User: The target is a Sphingomonadaceae phosphoglycerate mutase (2,3-diphosphoglycerate-dependent): MIDMNDTEQHLKARERWPSVLWLIRHGQSAGNVARDMAMAAGDLRIALDHRDVDVPLSGLGREQARALGHWFASGEEGGRPEIVLASPYARAVQTAELFREAGGCSPALRICVDERLREKEFGILDGLTTLGIREFQPEQADFRKVLGKFYHRPPGGESWVDVIFRLRALLDTVSLHYAGKRVMIVAHQVVVLCLRYIIEHMTEADILAIDREGDIANCAITQYRLERGGPGDGELVLERFNVVAPMIREGTPATREPDQMVAARG

The starting nanobody is: QVQLQESGGGLVQPGGSLRLSCAASGSISSFIDMGWYRQPPGKQREWVATIFNFGAIEYADSVKGRFAISRDNAKNTVYLQMNDLKPEDTAVYYCNAMRSFRESWGQGTQVTVSS

Modelled complex:
Amino acid sequence: MIDMNDTEQHLKARERWPSVLWLIRHGQSAGNVARDMAMAAGDLRIALDHRDVDVPLSGLGREQARALGHWFASGEEGGRPEIVLASPYARAVQTAELFREAGGCSPALRICVDERLREKEFGILDGLTTLGIREFQPEQADFRKVLGKFYHRPPGGESWVDVIFRLRALLDTVSLHYAGKRVMIVAHQVVVLCLRYIIEHMTEADILAIDREGDIANCAITQYRLERGGPGDGELVLERFNVVAPMIREGTPATREPDQMVAARG
Amino acid sequence: QVQLQESGGGLVQPGGSLRLSCAASGSISSFIDMGWYRQPPGKQREWVATIFNFGAIEYADSVKGRFAISRDNAKNTVYLQMNDLKPEDTAVYYCNAMRSFRESWGQGTQVTVSS
């Protein structure tokens, strides 16, 4: 009788990751426009009469989402997503829906809302400009200087560490259910950055350096591809970051928040 | 269910002007934004301009400096003043509004710029 190597098959690595992972920042929102207006005017508060979760895409943001859809439909990405995960925030859901409509995606494509993809909560700093924070919440501004952007947690809000914590749980879910699939995530700037931190095994200094280089454009593509090798699970490797080619090709304006004029919300 | 009705389209010579109107069947103050899109012959619809209920205005680069969007809350109407019109501005122009995650569209009005 030959002693078969069933035990040896248990030692082999198992694929656990999507074959492709696209991270998409939502299209321009009414909130992005209102914040830029308030900052330019030197206002202390952002004049927007909606809960942040309910703030929709702007007209331009809707066109950016459609341009993204057209880009995928043309075959430029080498395939369409089989799964879309979206933040529950209106602007992210709308981006995903308009992408699906314009993109001619698989008839089986579902948009799955996941609360772990929500924007970083700003707590008592919500709705304040940089000037408003200094005027109304000076102790929080001081704490942020001491603790840094990564660790500071405003009352009622989140630190980057809190966001990373919930995104590790999200990635565990992805690894359990979507191995080998083409997955798209539609979310927010801080969520994209925190996912990079996790996937690429970064330090605090690494991700804050990337954050200082510039904002992620609305509807920009960040893409990972699974690379297999050796006995491990394989790893997601970053292929592109912050790509605006869909908007450029269609002649749709690309937008992003200014580095120096916007409160560092994350 | 708010209905939008465009008017003011027509034929105009290059360098001319037109003013489009978009009348809403209800209060426009409840929309976070209203705006204009256009569909040139044989091309996809493209965004032109947006006006927000908090006062900000945005324009596509191709029309910036030539077009002006405005609104009149008392008349529930949004306007697009189009100056220095060019043949490439020829399109069907659509009014659009956003409320509670729902877009509303008008039926469109034809603008033709031709000598």

Where do they meet?

Advisor: The nanobody's CDR2 lies against a nonpolar target patch around Ala30, Val33, Ala34, Met37 and Leu48. CDR1, CDR3 and some framework residues cover the target's stretch from Pro56 to Arg66, and CDR3 also reaches Ala90. Numbering is sequential along each chain, with no antibody scheme. All structures and binding effects here are computed predictions, not measurements.

User: What does Phe101Lys do in CDR3?

Advisor: It gives a predicted gain and becomes the working design. The phenylalanine rests on the target's Ala90, whereas lysine only grazes Gln94. Framework Trp47 also picks up the target's Pro253. A positive charge may suit the nearby target Asp54, though no salt bridge appears.

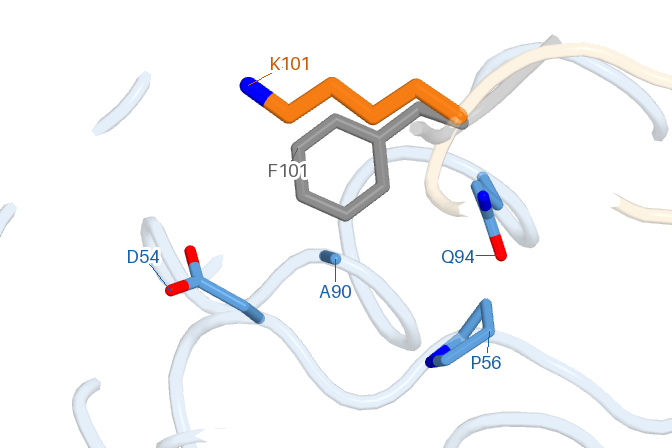
Phe101Lys near the target's Asp54, Pro56, Ala90 and Gln94, with the old side chain gray, the new orange and target residues blue. Each close-up shows one of several predicted models, with close polar atoms joined by dashes; the text counts only contacts that most of the models share.

User: And Phe54Ala, in CDR2?

Advisor: The predicted loss is large. The ring packs against the target's Ala30, Val33, Ala34, Met37 and Leu48, and the mutant has no reliable pose. A methyl group probably cannot fill that space.

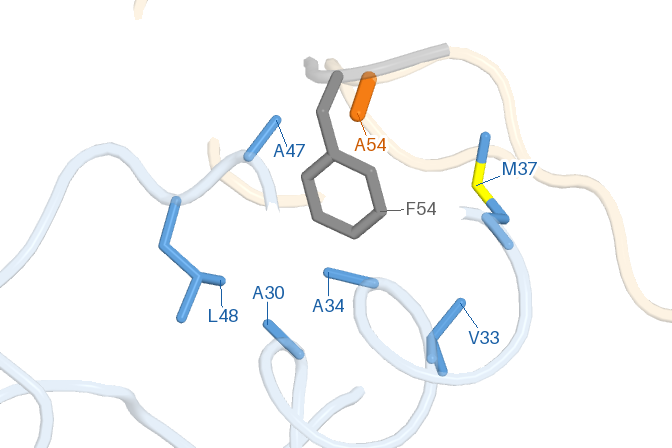
Phe54Ala with the target's Ala30, Val33, Ala34, Met37, Ala47 and Leu48.

User: What about Gly55Tyr, next door?

Advisor: That brings a large predicted loss. Both residues merely brush the target's Met37, so the contacts do not explain it. The loop may need glycine's backbone freedom.

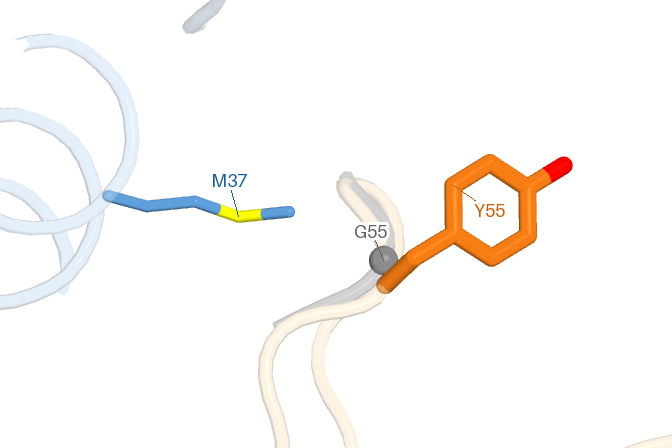
Gly55Tyr beside the target's Met37.

User: How does Phe54Tyr fare?

Advisor: It suffers a large predicted loss. Tyrosine keeps most of the ring's packing and adds hydrogen bonds to the target backbone at Ala30 and Ala34. However, binder Asp33 loses its bond to the target's Gly59, and Trp47 leaves Pro253. Accommodating the hydroxyl may shift the nanobody.

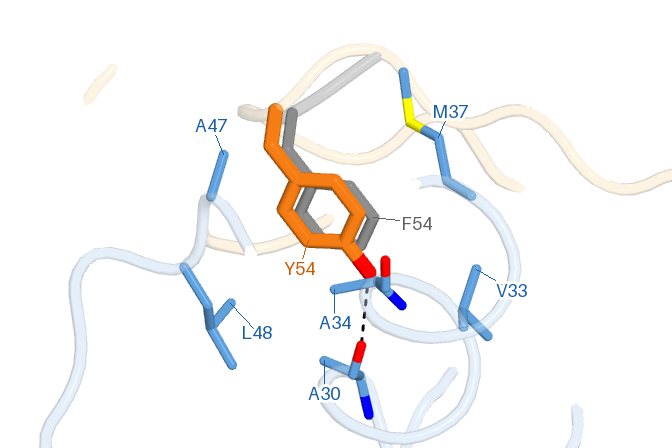
Phe54Tyr among the target's Ala30, Val33, Ala34, Met37, Ala47 and Leu48.

User: What happens with Asn96Met in CDR3?

Advisor: Predicted binding is essentially unchanged, and the working design stays. Asparagine hydrogen-bonds to the target's Arg62, while methionine has no lasting contact. Binder Asp33 also loses its salt bridge to Arg62, but new contacts with the target's Leu48, His50 and Ala90 may compensate.

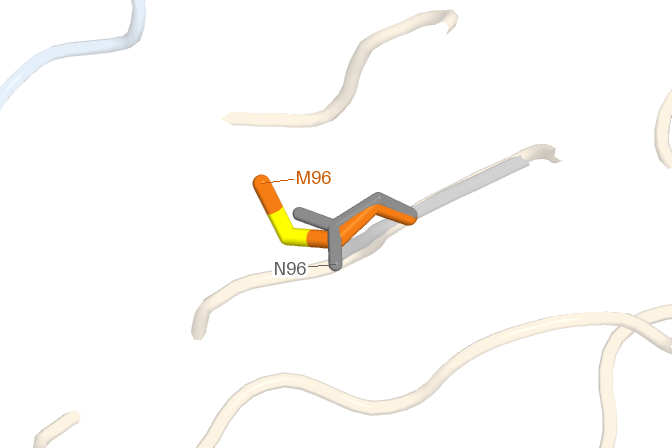
Asn96Met, with the old binder laid onto the new pose and no target residue close enough to draw.

User: And Ala56Thr in CDR2?

Advisor: A large loss is predicted. Alanine lightly touches the target's Val33 and Met37. Threonine packs on Val33, but binder Asp33 loses its bond to the target's Gly59 backbone. The branched side chain may crowd the loop's fit.

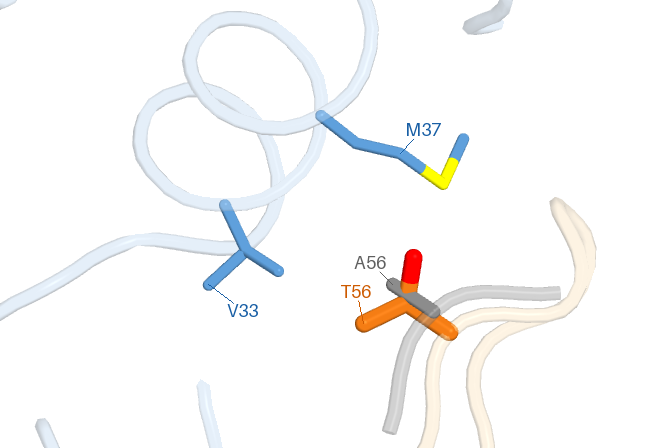
Ala56Thr beside the target's Val33 and Met37.

User: What does Asp33Gln do in CDR1?

Advisor: It yields a predicted gain, so the working design now carries Gln33 and Lys101. Aspartate bonds to the target's Gly59 backbone and forms a salt bridge with Arg62. The longer, neutral glutamine bonds to the Leu57 backbone instead. Binder Tyr37 trades its Gly59 and Glu63 contacts for a hydrogen bond to Arg62, while Ile32 gains the target's Leu48. This rearrangement apparently outweighs the lost charge pair.

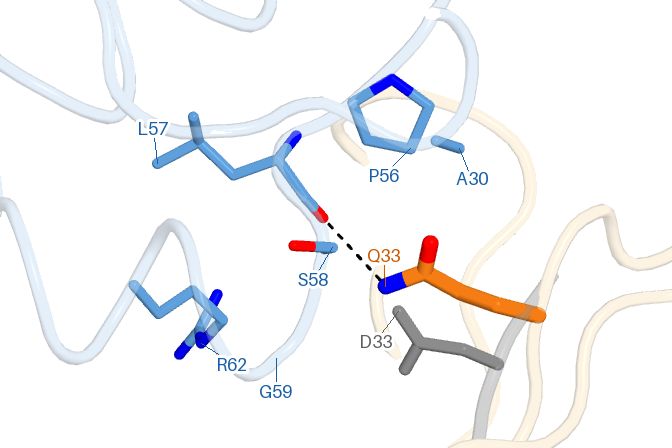
Asp33Gln with the target's Ala30, Pro56, Leu57, Ser58, Gly59 and Arg62.

User: How about Arg99Gln with Glu103Thr, both in CDR3?

Advisor: Together they cause a predicted loss. Arg99's faint contact with the target's His50 disappears, and threonine cannot replace Glu103's salt bridge to the target's Arg62. Binder Ile32 also leaves Ala30 and Leu48. The missing bridge is a plausible cause, but neither mutation is isolated.

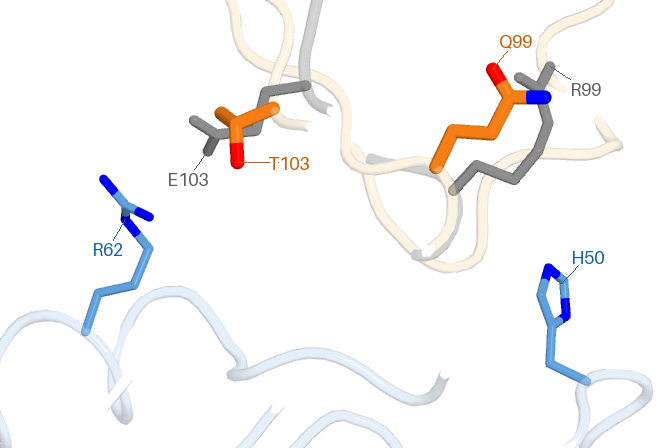
Arg99Gln and Glu103Thr with the target's His50 and Arg62.

User: And Arg99Gly by itself?

Advisor: The prediction holds about level, and the mutation is not kept. A glancing contact with the target's His50 gives way to one with Pro56, and binder Tyr37 and Lys101 lose their hold on Arg62 and Ala90. This arginine seems dispensable, which points toward Glu103Thr in the previous mutant.

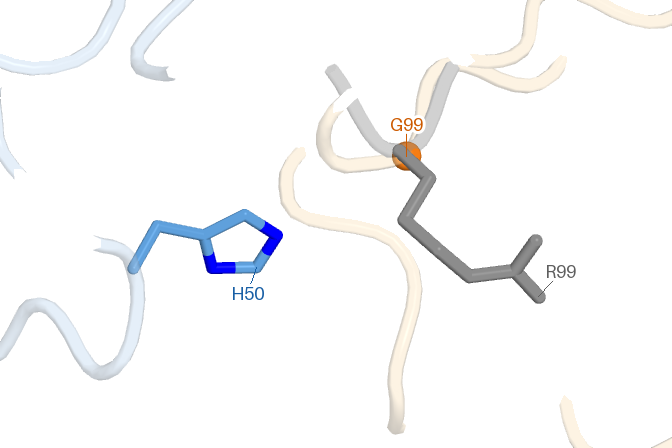
Arg99Gly near the target's His50.

User: What does Glu103Arg do?

Advisor: It produces a large predicted loss. Glutamate pairs with the target's Arg62, and with arginine in its place no dependable pose emerges. Attraction has probably turned into repulsion.

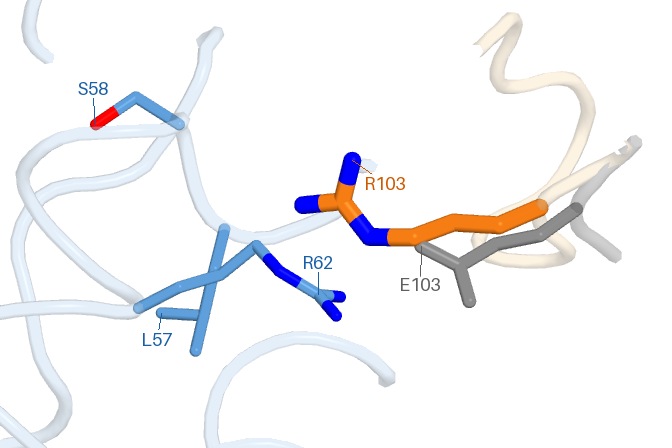
Glu103Arg, laid onto the earlier design's pose, with the target's Leu57, Ser58 and Arg62.

User: What about Glu58Asp in CDR2 with Lys101Arg?

Advisor: The pair earns a predicted gain, and both join the working design. The shorter Asp58 gives up a hydrogen bond to the target's Gln28. Arg101 keeps lysine's packing on the target's Ala90, adding a salt bridge to Asp54 and hydrogen bonds to the Val53 and Pro88 backbones. Binder Asn53 also bonds to the target's Asp49. Arginine's broad guanidinium group, able to serve several partners at once, is the likelier contributor, though neither mutation is tested alone.

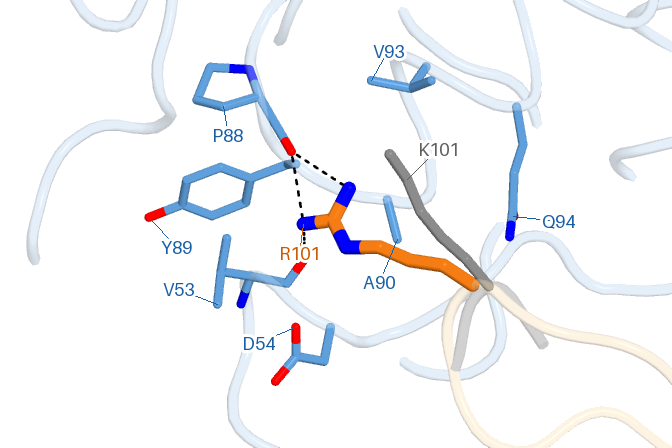
Lys101Arg with the target's Val53, Asp54, Pro88, Tyr89, Ala90, Val93 and Gln94.

User: How does Gly55Val turn out?

Advisor: It is a predicted loss. Glycine skims the target's Met37, and valine makes no stable contact. As with tyrosine, the cost may lie in the loop's shape.

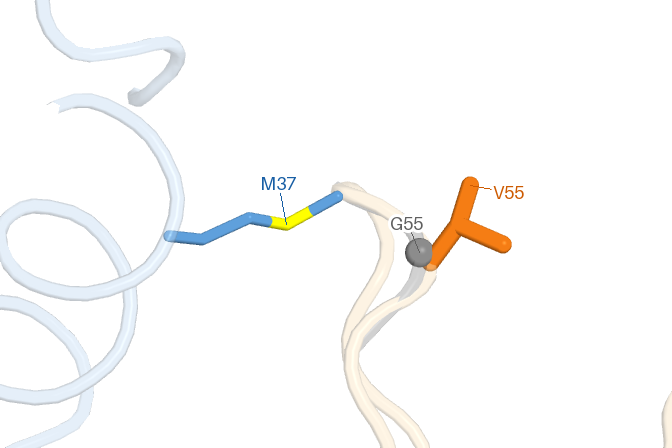
Gly55Val near the target's Met37.

User: And Ile32Phe in CDR1 with Phe54Trp?

Advisor: This mutant shows a large predicted loss. Phe32 keeps isoleucine's contacts with the target's Ala30, Leu48, His50 and Pro56. Trp54 holds the target's Ala34, Ala47 and Leu48 but loses Val33 and Met37, and binder Phe52 leaves Ser58. The bigger ring may fit poorly, although Phe32 could share the blame.

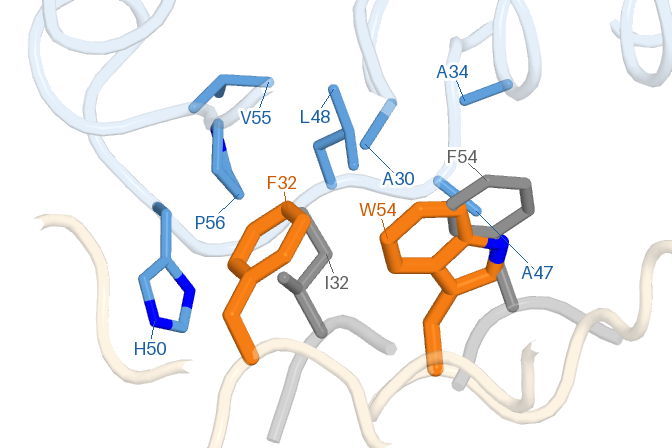
Ile32Phe and Phe54Trp with the target's Ala30, Ala34, Ala47, Leu48, His50, Val55 and Pro56.

User: What happens with Phe54Arg?

Advisor: Predicted binding takes a large loss. Phenylalanine's packing on the target's Val33, Ala34, Met37, Ala47 and Leu48 gives way to no credible pose. Burying a charge among those nonpolar groups is probably costly.

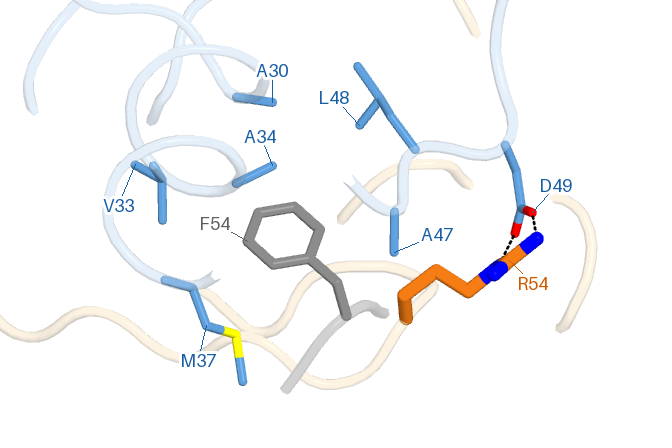
Phe54Arg with the target's Ala30, Val33, Ala34, Met37, Ala47, Leu48 and Asp49.

User: And Phe54Leu with Arg101Lys?

Advisor: The result is a large predicted loss. The mutations remove both the ring on the nonpolar patch and the arginine bonded to the target's Val53, Asp54 and Pro88, leaving no trustworthy pose. Earlier working designs tolerate Lys101, so leucine is the stronger suspect, perhaps lacking the ring's flat surface.

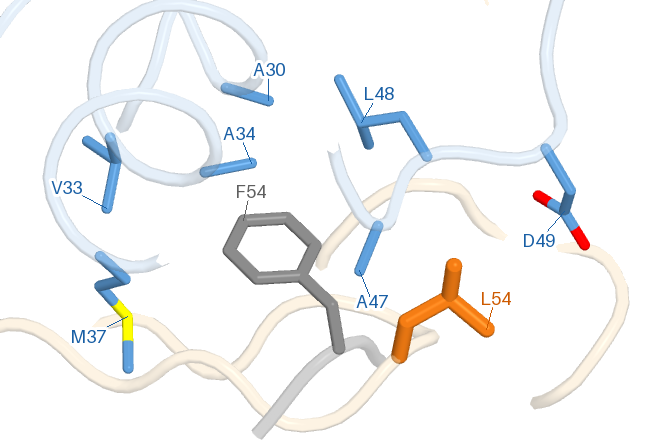
Phe54Leu with the target's Ala30, Val33, Ala34, Met37, Ala47, Leu48 and Asp49.

User: Which design comes out best?

Advisor: The one carrying Asp33Gln, Glu58Asp and Phe101Arg, a large predicted gain over the start with a confidently modelled interface: QVQLQESGGGLVQPGGSLRLSCAASGSISSFIQMGWYRQPPGKQREWVATIFNFGAIDYADSVKGRFAISRDNAKNTVYLQMNDLKPEDTAVYYCNAMRSRRESWGQGTQVTVSS

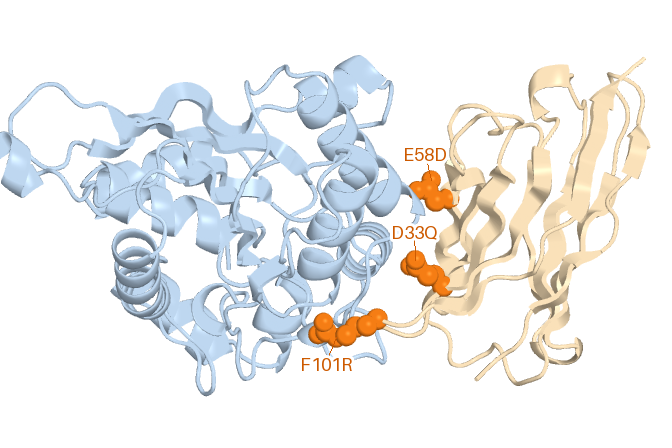
The final complex, with the target pale blue, the binder pale orange and side chains that differ from the start as orange spheres.

User: So what does this target want from a binder?

Advisor: The predictions favor phenylalanine at binder position 54, filling the target's nonpolar patch from Val33 to Leu48, with small Gly55 and Ala56 beside it. Binder Ile32, Trp47, Phe52 and Met98 supply further nonpolar packing.

Around that core, they favor matched polar groups: binder Gln33 for the target's Leu57 backbone, Glu103 for its Arg62, and Arg101 for its Asp54 and neighboring backbone oxygens. The binder's side chains at 96 and 99 appear to matter less.

They disfavor replacing Phe54, even with tyrosine, adding bulk at binder positions 55 or 56, and removing or especially reversing the negative charge at 103.